Mutating a minibinder against a Bacillus DMP19 domain protein

The starting design is a 69-residue minibinder that lays its second and third helices against a largely helical face of the target, the DNA mimic protein DMP19 C-terminal domain-containing protein from an unclassified Bacillus.

Target sequence: MKNKAKRNDAPNRDEIWNTVLATLTITEDLEDNPTLRESSILFYYYAELESGGHEAWLNWLSEDIAQAGIDNYLNELTDILKKIGADSYAEILYTYGKDMWELHLALENSGKGEKRFYEIIHKADAAYYKLDGNLQLLIEDYFVENYSQLVGEN

Starting design: PQEYLEEFLDFLEENPGKIPKEELKEEFAEMKEDILEEYGGVMSHRQLAKIAAVFEGVILKLWQKLQAQ

Predicted starting complex, target first:
Amino acid sequence: MKNKAKRNDAPNRDEIWNTVLATLTITEDLEDNPTLRESSILFYYYAELESGGHEAWLNWLSEDIAQAGIDNYLNELTDILKKIGADSYAEILYTYGKDMWELHLALENSGKGEKRFYEIIHKADAAYYKLDGNLQLLIEDYFVENYSQLVGEN
Amino acid sequence: PQEYLEEFLDFLEENPGKIPKEELKEEFAEMKEDILEEYGGVMSHRQLAKIAAVFEGVILKLWQKLQAQ
Repeated sequence: MKNKAKRNDAPNRDEIWNTVLATLTITEDLEDNPTLRESSILFYYYAELESGGHEAWLNWLSEDIAQAGIDNYLNELTDILKKIGADSYAEILYTYGKDMWELHLALENSGKGEKRFYEIIHKADAAYYKLDGNLQLLIEDYFVENYSQLVGEN
Repeated sequence: PQEYLEEFLDFLEENPGKIPKEELKEEFAEMKEDILEEYGGVMSHRQLAKIAAVFEGVILKLWQKLQAQ
């Protein structure tokens, strides 16, 4: 029996967080890993909300949203939010998500609706910030629970 | 664009517990603009957005640890 001095230790939560995020950046074919796809949709929503809010989310994820279609994309995002126990965050998207997208498109395509767009954005952002940032902890728990599936050790 | 992450992490470690969340958000926006300016000709905006978001996630974890000290 040879017990080599290898990395047999289980990774801690911070190592899991960083490893899953690194996997998101190097994986080109998310369609082959539904759990990783769900995790990417969830994480990029969180990341954009922590920087520029729902406007940033719409701007930076617009190609992904357009490719999936807004109804499908919102269903995927709200489904994973509820799965991890982030129901209050899902309610923000039920309330504002489709309106934000449609107004984003109207503004991009014709320059119309700017006032209404920012009114809705500010309401959605205010609702997000009121929830005191528990989303990160719920994502961390999800990454920990699904680590081997997310980083391809199956 | 890895150099942007490393510079940001160094900035946090040189200023532990001294960076309020609002300043962190401003620094994220600046980092995203800088990455886009430098790499926008060689990588798509979609790829760069994903990279920037990952950097923010890594940075937020370190920032939280340093604030708790």

Binder helix 3 supplies most of the nonpolar contact, meeting target W17, L21, Y44, Y46 and W60. Around it, binder K21, K32, R46, K61 and K65 form salt bridges with acidic target side chains. All structures and binding outcomes here are computed predictions, not laboratory measurements. Each trial mutates the best design so far, called the reference.

1. Does K61Y, replacing a helix 3 lysine that lies against target W17 and pairs with target D14 and E140, disrupt association? No, predicted association is about the same, and the reference stays. The tyrosine touches all three residues and hydrogen bonds to target D14, which may offset the lost salt bridges.

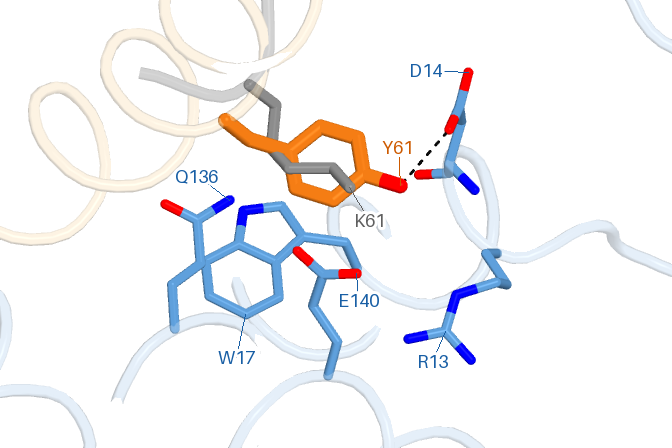
K61Y with target R13, D14, W17, Q136 and E140, showing the old side chain in gray, the new one in orange and target residues in blue. Each close-up shows one of several predicted models, with close polar atoms joined by dashes; the description keeps to bonds found in a majority of the models.

2. Is the effect on affinity of F28K, where helix 2 rests on target S51, positive, negative or null? Negative, by prediction. The lysine keeps that contact and hydrogen bonds to the backbone of target E50. Binder K21 gains a salt bridge to target D132, but binder L60 loses target E50. The site probably prefers a nonpolar side chain.

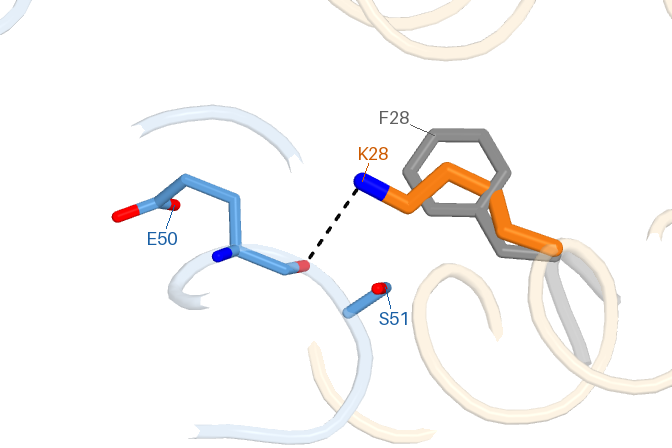
F28K beside target E50 and S51.

3. Binder K32 bonds with target E48 and S51, and binder K61 with target D14 and E140. Would swapping the reference for K32L/K61Q improve our hit? No, it is a large predicted setback, and the binder can no longer be placed reliably. Losing salt bridges at both sites is a plausible cause, though neither mutation can be blamed alone.

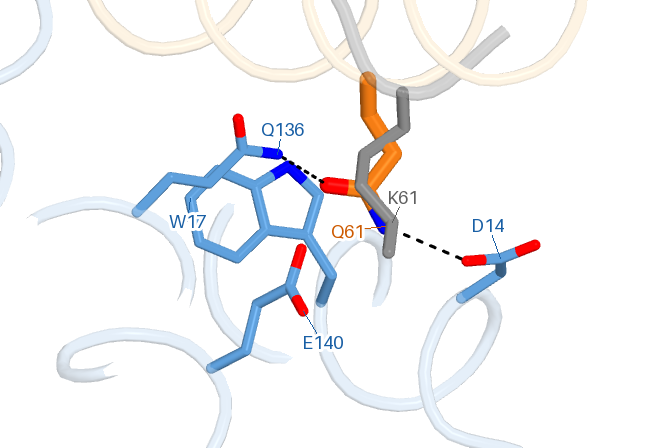
K61Q with target D14, W17, Q136 and E140.

4. If we swap in V54L, where helix 3 meets target L21 and T25, does the binder hold on any differently? Yes, its modelled hold weakens. Leucine keeps both neighbours and binder A53 gains target F43, so the contacts do not explain the decline.

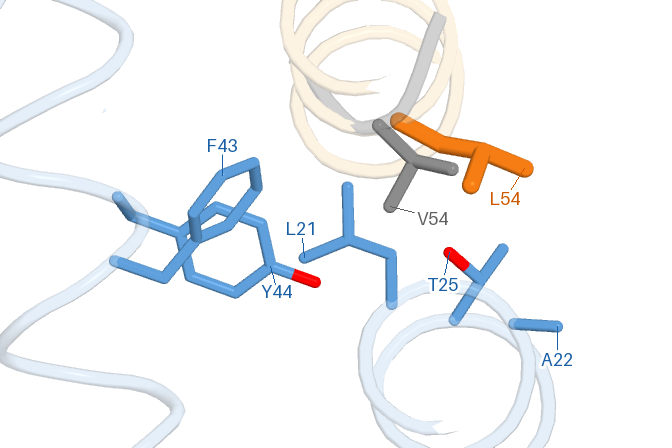
V54L among target L21, A22, T25, F43 and Y44.

5. How does F28M/K61Y, changing the residues against target S51 and target D14, W17 and E140 respectively, affect the bound state? It is predicted to be stabilised, and this becomes the reference. Both positions keep their neighbours, with the tyrosine hydrogen bonding to target D14, while binder Q64 loses its bond to target Q136. Since K61Y alone is neutral, the flexible methionine seems to make the difference, possibly in concert with the tyrosine.

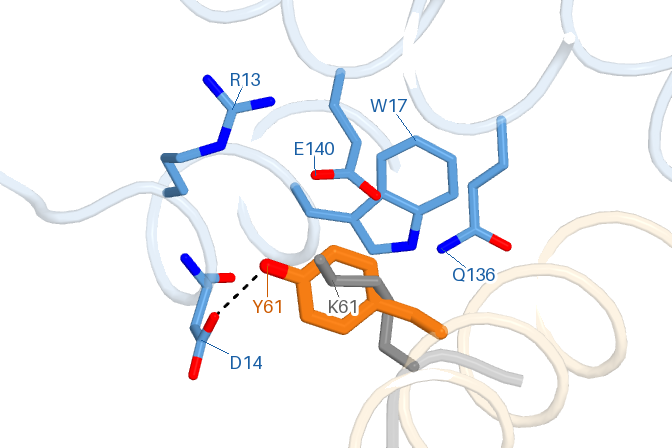
K61Y near target R13, D14, W17, Q136 and E140.

6. Should I prioritize L36K, replacing a helix 2 leucine that only grazes target W60? Yes, predicted binding rises, and the mutation joins the reference. The lysine lies against that tryptophan, binder A52 now reaches it too, and binder K50 meets target T25. A long chain ending in a positive charge may suit the aromatic ring and its acidic surroundings.

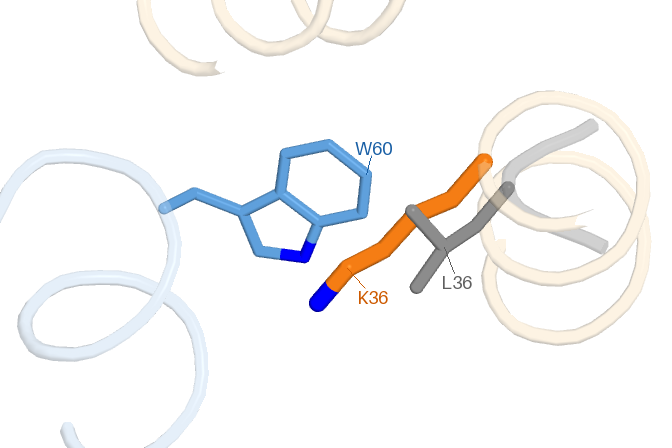
L36K beside target W60.

7. Does A53H, enlarging the helix 3 alanine that sits on target Y44, disrupt association? Yes, predicted association is severely disrupted. The histidine touches target Y44, E48 and L61 and hydrogen bonds to the glutamate, but its ring probably crowds a closely fitting spot.

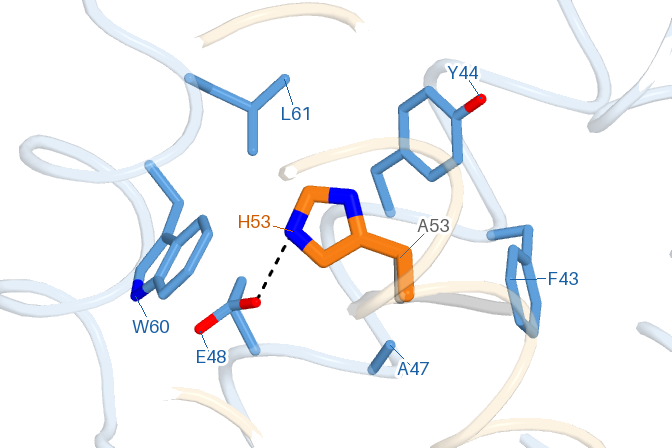
A53H among target F43, Y44, A47, E48, W60 and L61.

8. Binder R46, on helix 3, forms a salt bridge with target D64 and a hydrogen bond with target Q67. Is the effect of R46K on affinity positive, negative or null? Essentially null, as computed, so arginine stays. Lysine keeps both interactions and touches target E63, suggesting that either positive side chain serves.

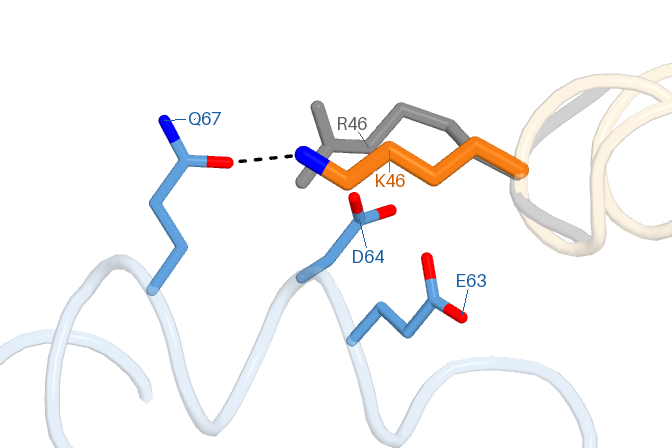
R46K with target E63, D64 and Q67.

9. Would G57N, at a helix 3 glycine whose backbone hydrogen bonds to target W17, improve our hit? No, it is a major predicted setback, leaving no dependable bound arrangement. The helix probably passes too close to the target here to fit asparagine.

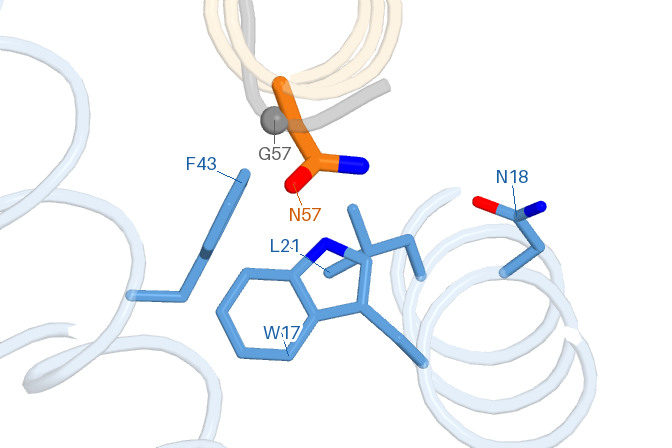
G57N near target W17, N18, L21 and F43.

10. Binder H45, on helix 3, hydrogen bonds to the backbone of target N59 and W60 and leans on target W60 and E63. With H45V, does the binder hold on any differently? Yes, it is expected to hold less well. Valine only brushes target W60 and E63, binder A52 loses the tryptophan, and binder K50 shifts from target T25 and T27 to target Y44. The missing hydrogen bonds are a likely cause.

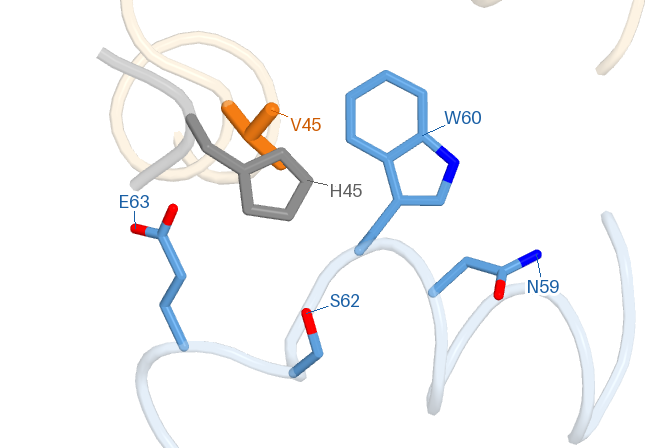
H45V with target N59, W60, S62 and E63.

11. On helix 3, binder K50 meets target T25 and the T27 backbone, while binder L60 meets target Y46 and E50. What does K50R/L60F do to the bound state? It is predicted to be destabilised. Arginine moves to target Y44 and phenylalanine retains only target E50, although binder Q64 regains target Q136. Either mutation's lost contacts could be responsible.

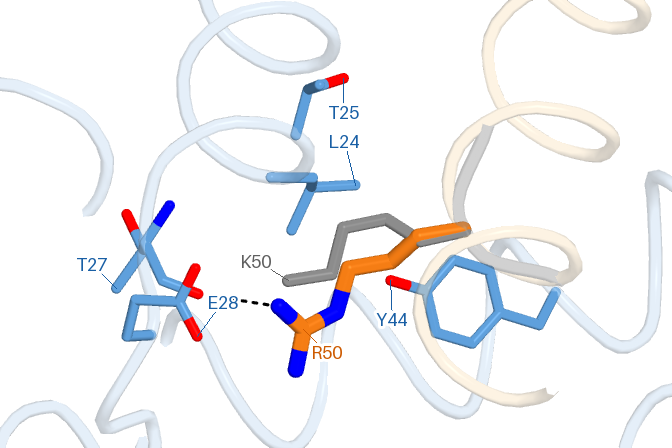
K50R among target L24, T25, T27, E28 and Y44.

12. Should I prioritize M28F/Y61K, undoing the methionine on target S51 and the tyrosine on target D14, W17 and E140? No, predicted binding falls sharply. The lysine's salt bridges return, as does the bond from binder Q64 to target Q136, but binder A52 leaves target W60. This supports the methionine and tyrosine as a pair, though the contacts hardly explain so large a drop.

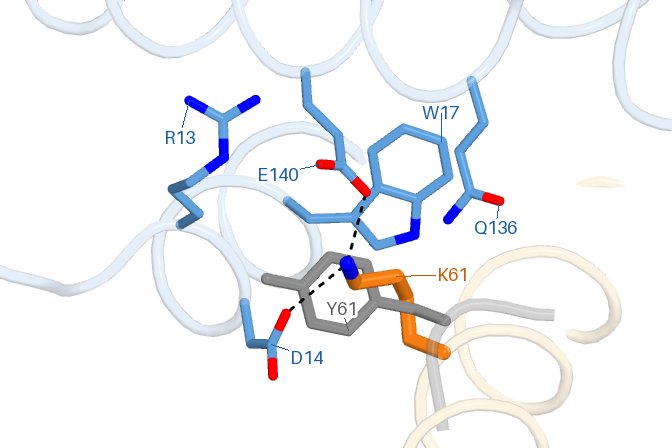
Y61K with target R13, D14, W17, Q136 and E140.

13. Does V54Q, at a valine now touching just target L21, disrupt association? No, modelled association is essentially unaffected, and valine stays. Glutamine touches target L21 and T25 and hydrogen bonds to the threonine. That bond, which leucine cannot make, may repay a cost of replacing the compact valine.

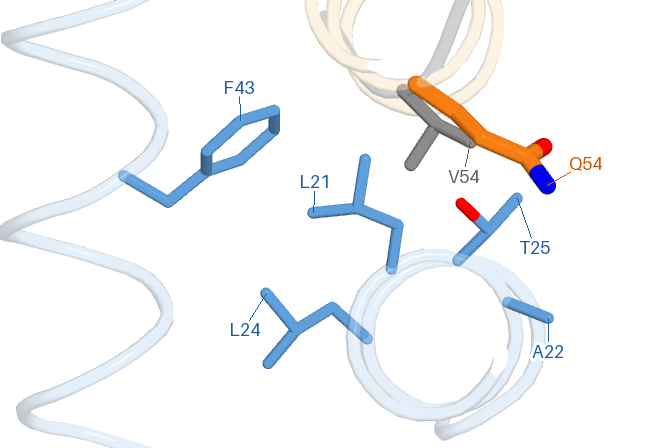
V54Q among target L21, A22, L24, T25 and F43.

14. Is the effect on affinity of A53L/Y61V, altering the alanine on target Y44 and the tyrosine on target D14, W17 and E140, positive, negative or null? Strongly negative, by prediction. Leucine contacts target Y44, A47 and E48, while valine loses target E140 and the hydrogen bond to target D14. Crowding would echo A53H, but the two mutations' effects cannot be separated.

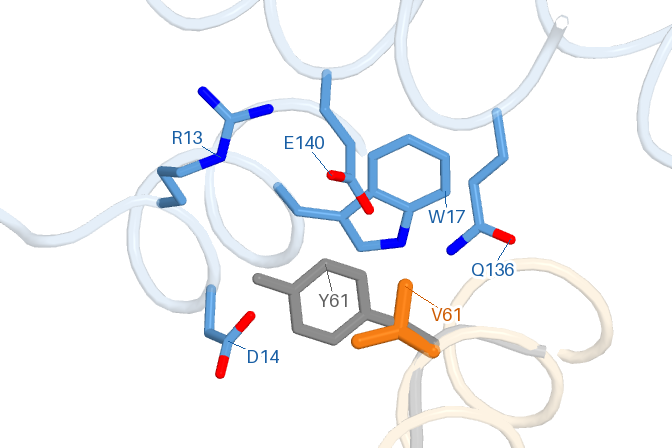
Y61V near target R13, D14, W17, Q136 and E140.

15. Binder E56, on helix 3, touches target A47, hydrogen bonds to target S51 and lies near target E48. Would E56V improve our hit? Yes, it is a predicted improvement and becomes the reference. Valine nestles against target A47 and S51, and binder K32 also settles against that serine, though binder K50 loses target T25. Relieving repulsion between the two glutamates probably outweighs the lost hydrogen bond.

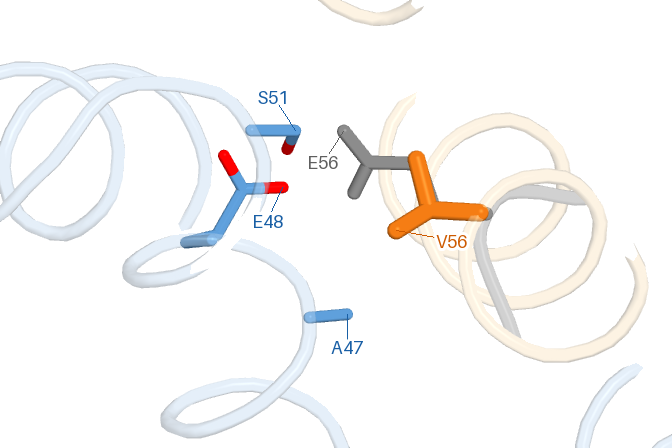
E56V beside target A47, E48 and S51.

16. If we swap in G57Y, at the glycine whose backbone bonds to target W17, does the binder hold on any differently? Yes, its computed hold is far weaker. The ring reaches target W17, L21 and F43, but the backbone bond disappears, binder V54 loses target L21 and binder Y61 loses target E140. As with asparagine, there seems to be too little room.

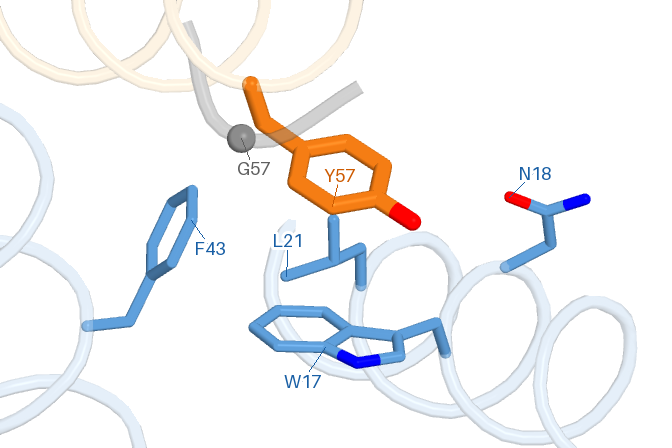
G57Y with target W17, N18, L21 and F43.

17. How would you characterise the impact on the bound state of E33G, removing a helix 2 glutamate that just skims target W60? The bound state is predicted to be much the same, and the reference stays. Glycine makes no lasting target contact, suggesting that this position contributes little.

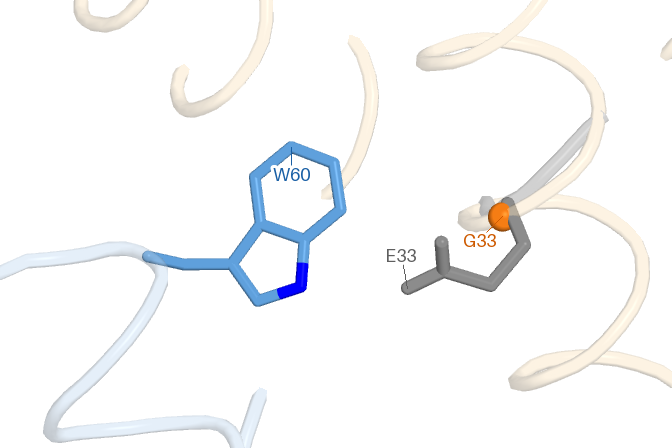
E33G near target W60.

The best design overall carries F28M/L36K/E56V/K61Y and is predicted to bind far better than the start.

Final design: PQEYLEEFLDFLEENPGKIPKEELKEEMAEMKEDIKEEYGGVMSHRQLAKIAAVFVGVILYLWQKLQAQ

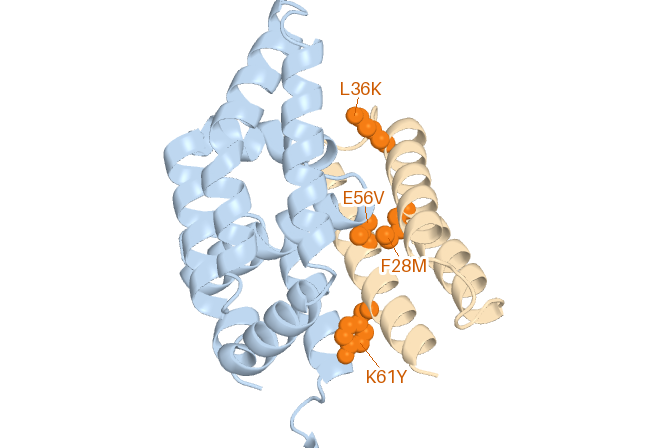
The whole final complex, with the target in pale blue, the binder in pale orange and side chains that differ from the start as orange spheres.

Against this target, the predictions favor positive side chains facing the acids: binder K21, K32, R46 and K65 pair with target E50, E48, D64 and D14 respectively, and lysine also serves at binder position 46. Around target W60, they favor a long lysine at binder position 36 and a hydrogen-bonding histidine at 45, alongside binder A49 and A52. Near target S51, they favor nonpolar binder V56 and M28, the latter together with binder Y61 over target D14, W17 and E140.

In the middle of binder helix 3, the predictions favor staying small, with alanine at 53 and glycine at 57, while 54 accepts valine or glutamine better than leucine. They argue against bulk at binder positions 53 and 57, even when it adds contacts, and against lysine at 28, glutamate at 56, and the paired mutations K32L/K61Q and K50R/L60F.